Mutating a nanobody against transcription elongation factor GreA

The starting design was a nanobody that could not be placed with any certainty on its target, the bacterial transcription elongation factor GreA. All structures and all gains or losses in binding described here were computed, and none was checked by experiment.

The nanobody began as: QVQLVESGGGLVQPGGSLRLSCVDSRSIPRILFANWYRQAPGKERELVAALGLKQETSYADSVKGRFTISRDNAKNTVYLQMRDLKPEDTAVYYCNLETAGGDEDGPWGQGTQVTVSS

The target sequence was: MVEQETVWLTRDAFEKLSNELDHLKTHGRPEVAAKIAAAREEGDLSENGGYHAARDEQGQMEGRIAQLEQMLRTAQVGDAPADPNEVCVGTLVTIAYFDDEDDTETFLLGSREMLALDEEIETHVFSPQSPLGGAVLGAAKGDKVSYKAPNGRNIEVTILDVAPFEG

Predicted starting complex, target first:
Amino acid sequence: MVEQETVWLTRDAFEKLSNELDHLKTHGRPEVAAKIAAAREEGDLSENGGYHAARDEQGQMEGRIAQLEQMLRTAQVGDAPADPNEVCVGTLVTIAYFDDEDDTETFLLGSREMLALDEEIETHVFSPQSPLGGAVLGAAKGDKVSYKAPNGRNIEVTILDVAPFEG
Amino acid sequence: QVQLVESGGGLVQPGGSLRLSCVDSRSIPRILFANWYRQAPGKERELVAALGLKQETSYADSVKGRFTISRDNAKNTVYLQMRDLKPEDTAVYYCNLETAGGDEDGPWGQGTQVTVSS
């Protein structure tokens, strides 16, 4: 049995997506239904471009609603930590490999669904379920943690910086 | 698309030597480990040699002292120098370059066959 991939969201991202879903259901659905009804009253539906456009809009909206419902039903939401230097879902983490300040990397802990369409797509993202992501989760600036590489050897990293990711 | 090309295998007599090469045409900017694995028929793939940051090397016990891993950064090429080859070294040899993240390696190439037979 294949497990569904977990979507990891900040509290803020979850609330934004929830508000979108609520808006689509309470305002979007009635609005597009009204457009369809108005187009029907204008005559022959087979040649009515407004009717077909409204039906296409309805289909796209219902697809988005279904996507949001599925995502929000199963999402894992990270709470903000009490310590602003603690690594959690929604942080940008800078690490040094083997305590070497010339071998550093910055990544977002979470899921790519947290990125807006106009965000930089080259930001590295690691989930809390990945070896690196799991090792850094809950750690603080200055901590050293390690995880197992695919070749079986340990990779040691030092947390150099932790910052909130804001879109 | 990662394009790793292994070469240098072949048929050799016991006690012989071969040098395997692995070229990375993609010019990956950060490599945490360069690895050589091998897989004999009916056996699991095993790590033979690894070269890490700061030139740290490690070898499987069965090849220590006989195999040497190295890298030429100017050519983006990883080598495995094999000496004093034995019949039990017969296998398909694969190179693998690990990057950040540590939870997934890239796709495996076709490998290069090494056969040690008298």

Residues are numbered sequentially along each chain, without an antibody numbering scheme. Each step mutated the best design so far, which we will call the parent.

We begin with E56Q in CDR2 and G101Y in CDR3, which weakened predicted binding. One removed a negative charge, and the other replaced a flexible glycine with a large ring. Neither design had a reliable placement, so contacts cannot explain the result, and the starting design remained the parent.

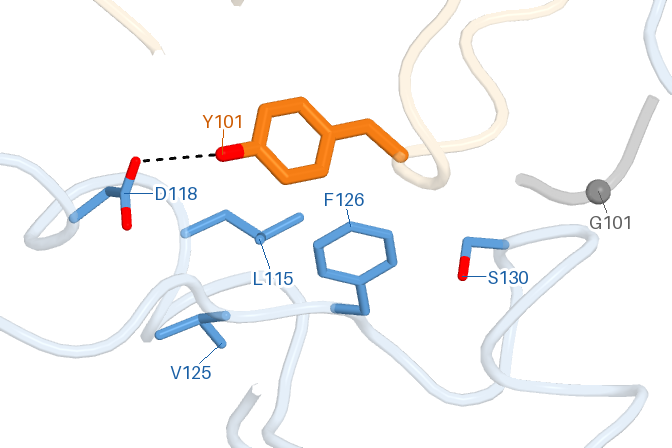
G101Y near target L115, D118, V125, F126 and S130, with the old binder overlaid on the new pose, the old side chain gray, the new one orange and target residues blue. Each close-up shows one of several predicted models, with close polar atoms joined by dashes; only those that persist from model to model count as bonds in the text.

Step two made G52F in CDR2 and E98I in CDR3, and predicted binding improved. The nanobody now took a definite position. Its F52 lay against target F98, R153 and I155, while its I98 met the target loop at P150 and N151. Both mutations added nonpolar surface that could plausibly be buried there, though their shares cannot be separated. Both were carried forward.

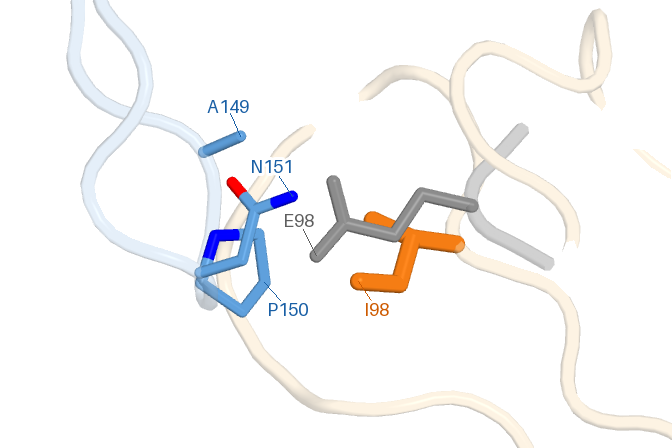
E98I beside target A149, P150 and N151.

Step three combined P29K and F33I in CDR1 with G101N in CDR3, and scored below the parent. Binder P29 had rested on target F126, F33 had grazed target N151 and R153, and G101 had shared a backbone-to-backbone hydrogen bond with target L132. Afterwards the placement was uncertain. Replacing proline and glycine may have altered the loop shapes, but the lost ring could also matter.

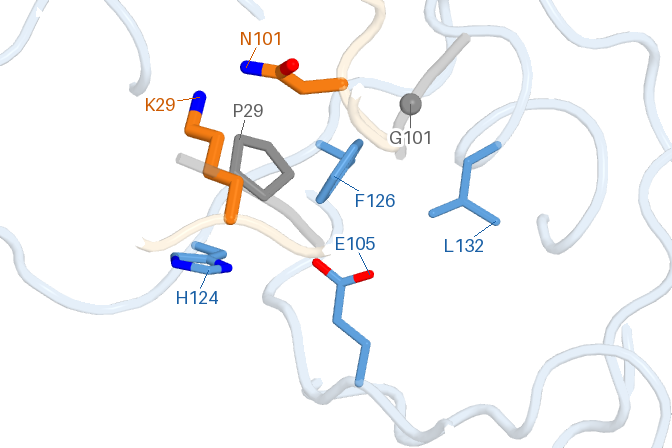
G101N and P29K with target E105, H124, F126 and L132.

With L32I in CDR1 and Q55R in CDR2, the next design was predicted to bind more tightly. Binder I32 kept the leucine's partners, target Y97 and I155. R55 reached target F98, whereas the glutamine had held no lasting contact, and binder K54 gained a hydrogen bond to the backbone of target D102. Arginine's long, flat-ended side chain suits an aromatic neighbor, which may have helped. This became the parent.

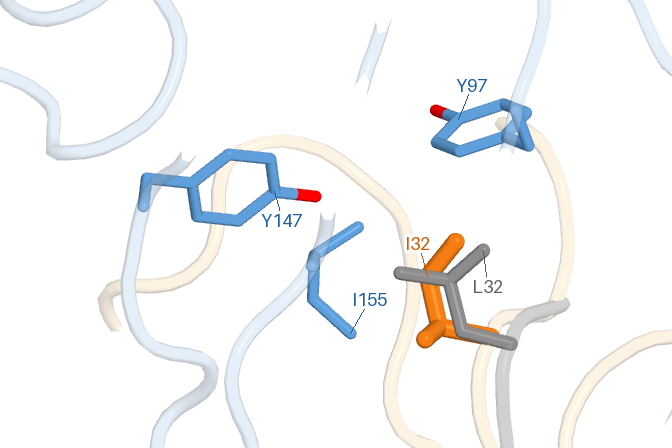
L32I among target Y97, Y147 and I155.

Step five, S27T and P29I in CDR1, left predicted binding essentially unchanged. T27 lost the serine's faint contact with target H124, and I29 only brushed H124, where proline had leaned on both H124 and F126. Binder R30 traded its hydrogen bond to target E105 for packing, and F33 gained target I155. These shifts may have balanced out, and the parent was kept.

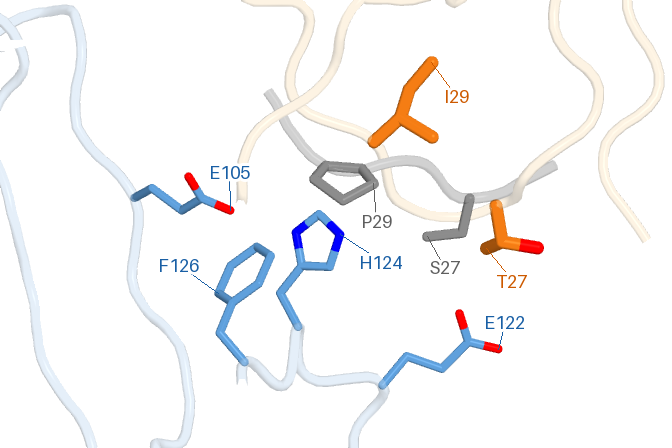
P29I and S27T with target E105, E122, H124 and F126.

Step six paired I32S in CDR1 with E104M in CDR3, and predicted binding was far weaker. Binder I32 had nestled against target Y97 and I155, while E104 had only skimmed target P150. The mutant had no dependable pose. A small polar serine probably served that hydrophobic patch poorly, although it was not tested alone.

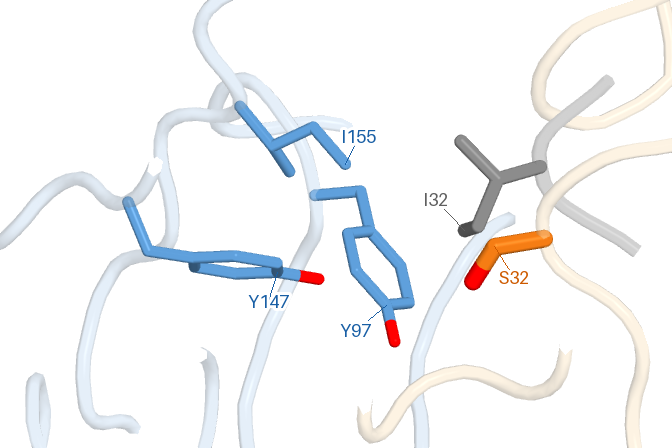
I32S among target Y97, Y147 and I155.

Next came K54R in CDR2 with I98V in CDR3, a design inferior by the score. Binder K54 had hydrogen-bonded to the backbone of target D102 and lain against target D103, but the arginine made only glancing contact with either. Valine, one carbon smaller than isoleucine, held target P150 and let go of N151. Either loss could have contributed.

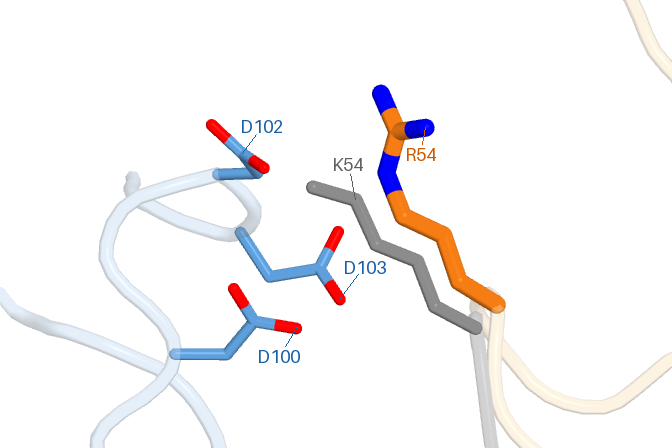
K54R near target D100, D102 and D103.

Step eight made I98E, G102A and E104G, all in CDR3, and reduced predicted binding. Restoring glutamate left only light contact with target P150 and N151, consistent with a preference for nonpolar bulk there. A102 brushed less of the target than glycine had, and position 104 stayed marginal. Binder F33 gained target I155, but the hydrogen bonds from binder K54 and G101 disappeared.

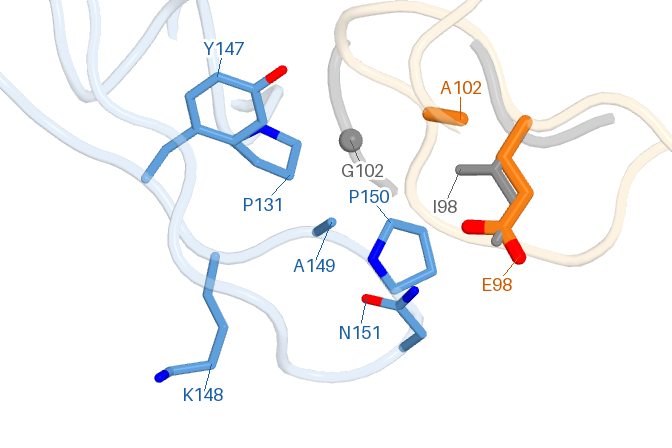
I98E and G102A with target P131 and Y147 through N151.

Step nine, R30Q in CDR1 and A100F in CDR3, scored below the parent. Q30 kept target Y97 and the backbone hydrogen bond to target E105 but, being neutral, lost the salt bridge to target D103. F100 met target F126, as alanine already had. Among other rearrangements, binder P29 lost F126 and I32 lost target I155, despite gains by binder F33. The larger ring may have displaced its neighbors.

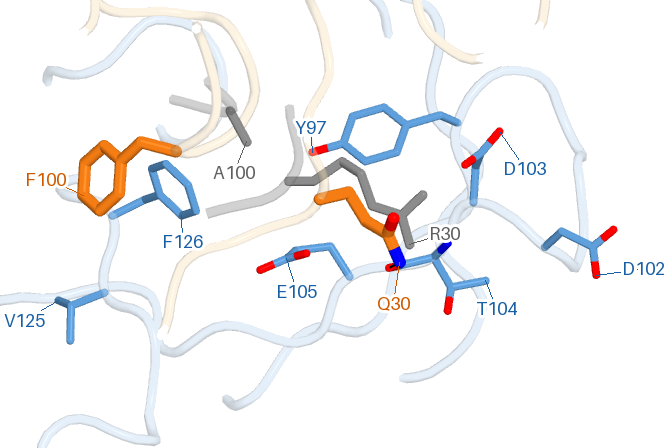
R30Q and A100F with target Y97, D103, E105 and F126.

In step ten, P29G in CDR1 and K54R in CDR2 gave stronger predicted binding. Glycine made lighter contact with target H124 and F126 than proline had. R54, however, formed a salt bridge with target D100 and lay along D102 and D103, while the binder's framework R71 also paired with target D103. Binder G101 lost its hydrogen bond. Since K54R had fared differently beside I98V, its effect probably depended on context, perhaps on a more flexible CDR1. Both mutations were kept.

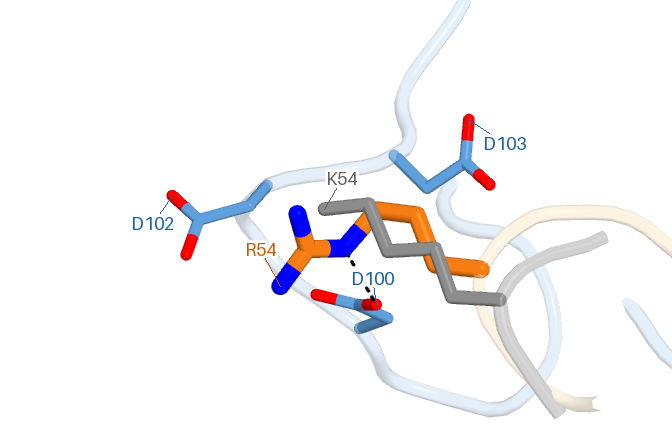
K54R beside target D100, D102 and D103.

Step eleven introduced I28T in CDR1 and I98F in CDR3, and scored about level with the parent. Position 28 stayed at the fringe of the interface. The new ring covered target A149 and P150 in place of P150 and N151, while binder F33 gained target A149 but lost R153 and I155. This looked like an even exchange, and neither mutation was retained.

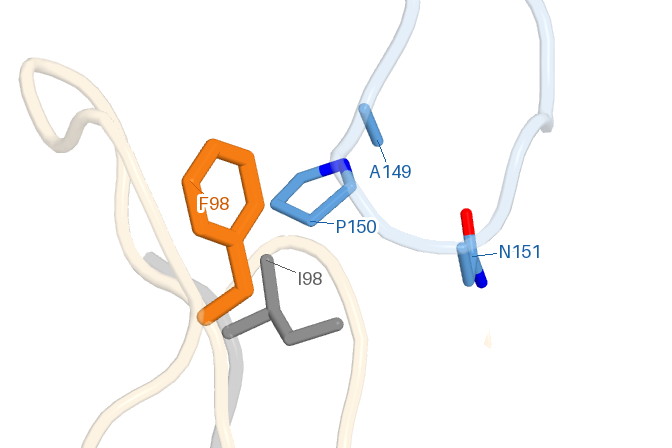
I98F beside target A149, P150 and N151.

Step twelve brought F52I and L53K in CDR2 together with A100M in CDR3, and predicted binding was greatly reduced. I52 kept target R153 but lost target F98 and I155, and K53 gave up the leucine's hold on target Y97 and F98. M100 reached target E105 and F107 as well as F126, yet the pose shifted and binder E56 lost its salt bridge to target R153. Stripping hydrophobic cover from the target's aromatic pair is a likely explanation.

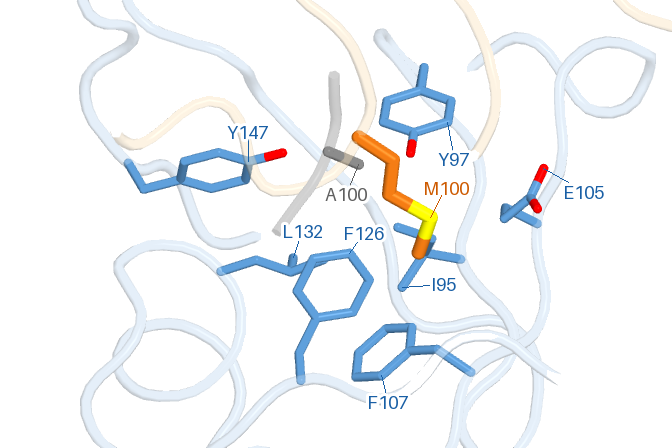
A100M with surrounding target residues, including E105, F107 and F126.

After I28T in CDR1 and D105F in CDR3, predicted binding was about the same. T28 grazed target F126 just as isoleucine had, and F105 found no consistent partner where aspartate had skimmed target P150. Binder S27 gained a hydrogen bond to target H124, but both mutated positions were peripheral in this model. The parent stayed.

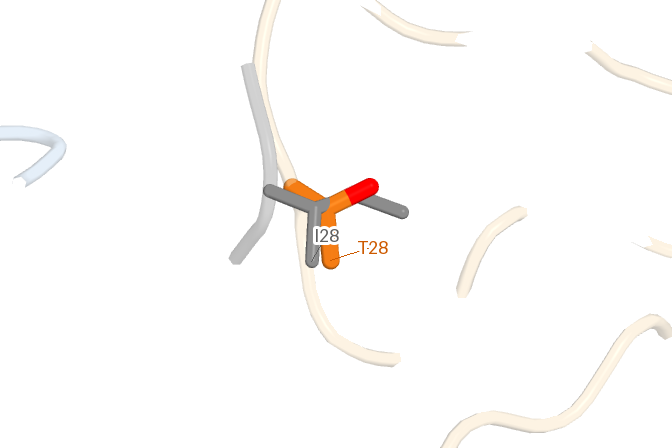
I28T, with no target residue near enough to be drawn.

The design from step fourteen, with G29N in CDR1 and R54Q in CDR2, was predicted to bind more weakly. N29 settled against target F126, but neutral Q54 lost the arginine's contacts with the acidic target loop. Binder R30 also lost its hydrogen bond to target E105, and I32 lost target I155. New contacts from binder I28 and G101 apparently did not compensate.

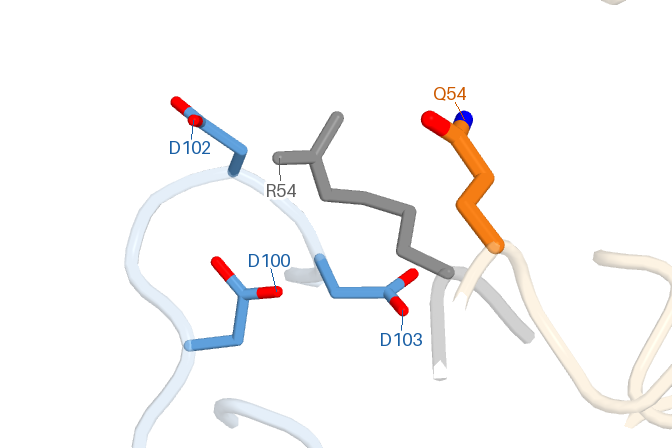
R54Q near target D100, D102 and D103.

Step fifteen made F33W in CDR1 with F52L and R54S in CDR2, and scored far below the parent. Both W33 and L52 lost target I155, and L52 also lost target R153. S54 hydrogen-bonded to target D103, while binder R55 took over the salt bridge to target D100. With the acidic loop still engaged, poorer packing around I155 seems the likelier cause.

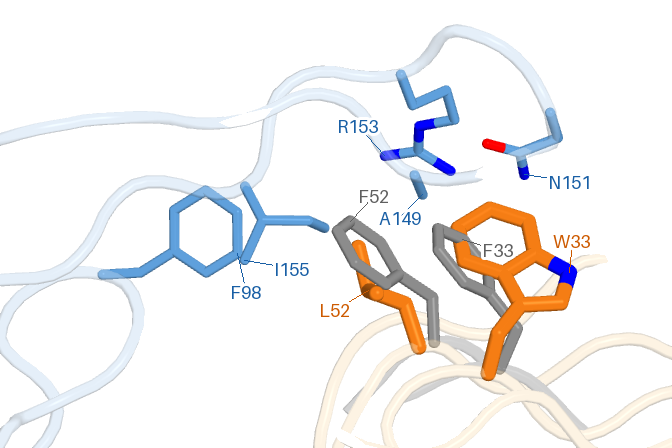
F33W and F52L with target F98, A149, N151, R153 and I155.

Then S27D and I32T in CDR1, with R55Y in CDR2, made predicted binding much weaker. In the parent, S27 had brushed target H124, I32 had sat against target Y97 and I155, and R55 against target F98. The mutant could not be placed reliably. This echoed step six, again suggesting that a polar residue suits position 32 poorly, though the other mutations may share the blame.

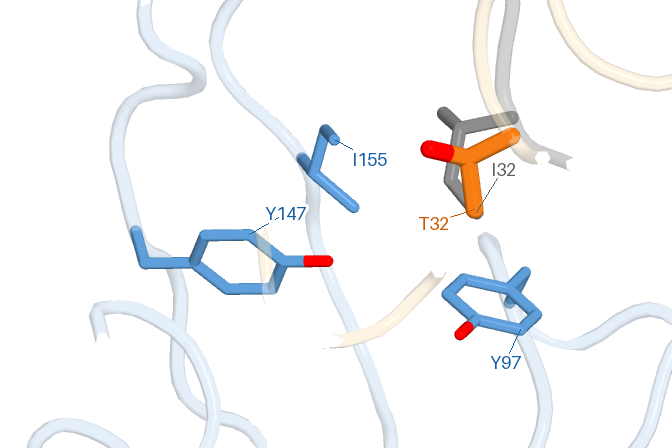
I32T among target Y97, Y147 and I155.

Step seventeen, R54G in CDR2 and G101A in CDR3, left predicted binding roughly unchanged. G54 lost the salt bridge to target D100 but hydrogen-bonded through its backbone to target D103, and A101 made firmer contact with target F126. So the arginine appeared dispensable, at least in this pairing. The parent was retained.

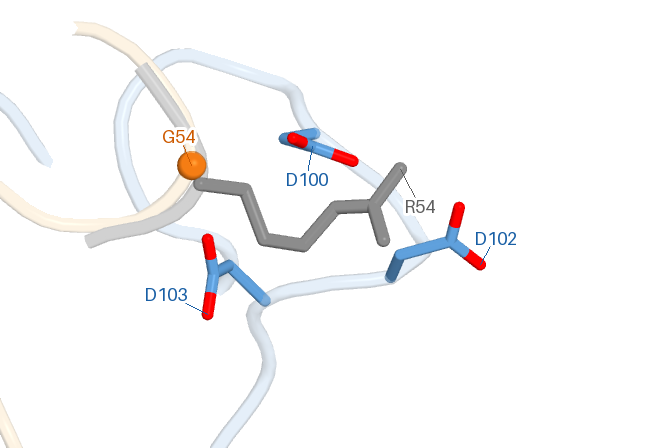
R54G near target D100, D102 and D103.

Step eighteen combined R30T in CDR1 with I98F and D105F in CDR3, and was superior by the score. T30 gave up the salt bridge to target D103 and a hydrogen bond to target T104. It kept target Y97 and the backbone bond to target E105, and added a side-chain hydrogen bond to E105. Binder F98 covered target A149 and P150, while F105 took up target N151. Neither phenylalanine had improved the score alongside I28T, so the gain may reflect the two rings sharing that loop, the threonine, or both. All three were kept.

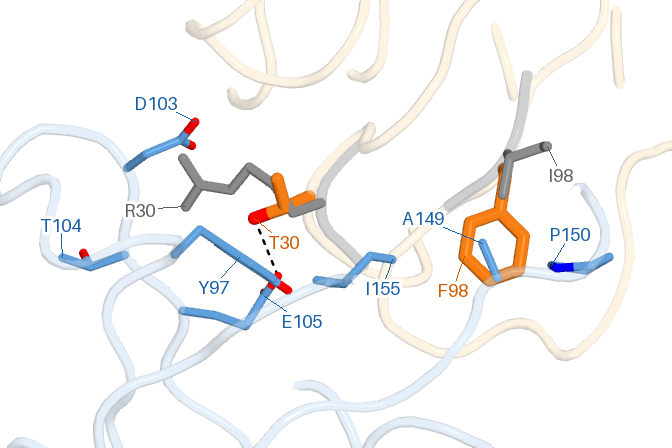
R30T and I98F with target Y97, D103, T104, E105, A149, P150 and I155.

That design was the best overall and scored far above the start, with a confidently predicted interface. It carried P29G, R30T, L32I, G52F, K54R, Q55R, E98F and D105F.

Its sequence was: QVQLVESGGGLVQPGGSLRLSCVDSRSIGTIIFANWYRQAPGKERELVAALFLRRETSYADSVKGRFTISRDNAKNTVYLQMRDLKPEDTAVYYCNLFTAGGDEFGPWGQGTQVTVSS

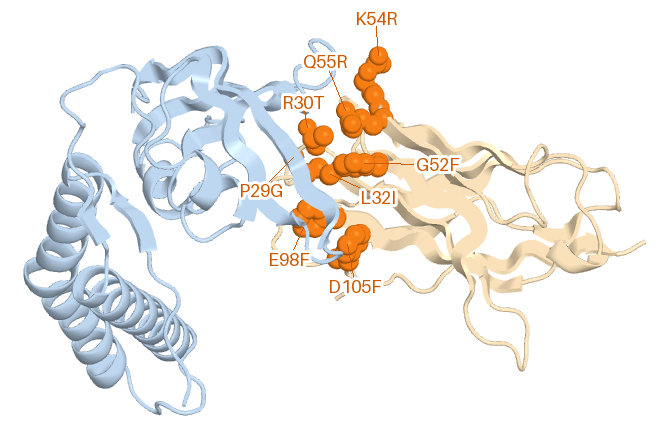
The final complex, with the target pale blue, the binder pale orange and side chains that differ from the start as orange spheres.

So what does this target want from a binder? Mutations always came in groups, so the lessons are inferences. Above all, the predictions favored hydrophobic cover for target Y97, F98 and I155, supplied by binder I32, F52 and L53, with R55 alongside. They also favored nonpolar bulk against target A149 through N151, from binder F33 and isoleucine or phenylalanine at 98, joined in the best design by F105. A small alanine at binder 100 sufficed against target F126.

Around that core, the favored design offered binder R54 and R71 to the target's acidic D100, D102 and D103, although glycine at 54 was tolerated in one pairing. Binder E56 paired with target R153, and binder T30, next to a flexible G29, hydrogen-bonded to target E105. The predictions argued against valine or glutamate at binder 98, and most strongly against combinations that put a small polar residue at 32, removed the ring at 52 or placed a charge at 53.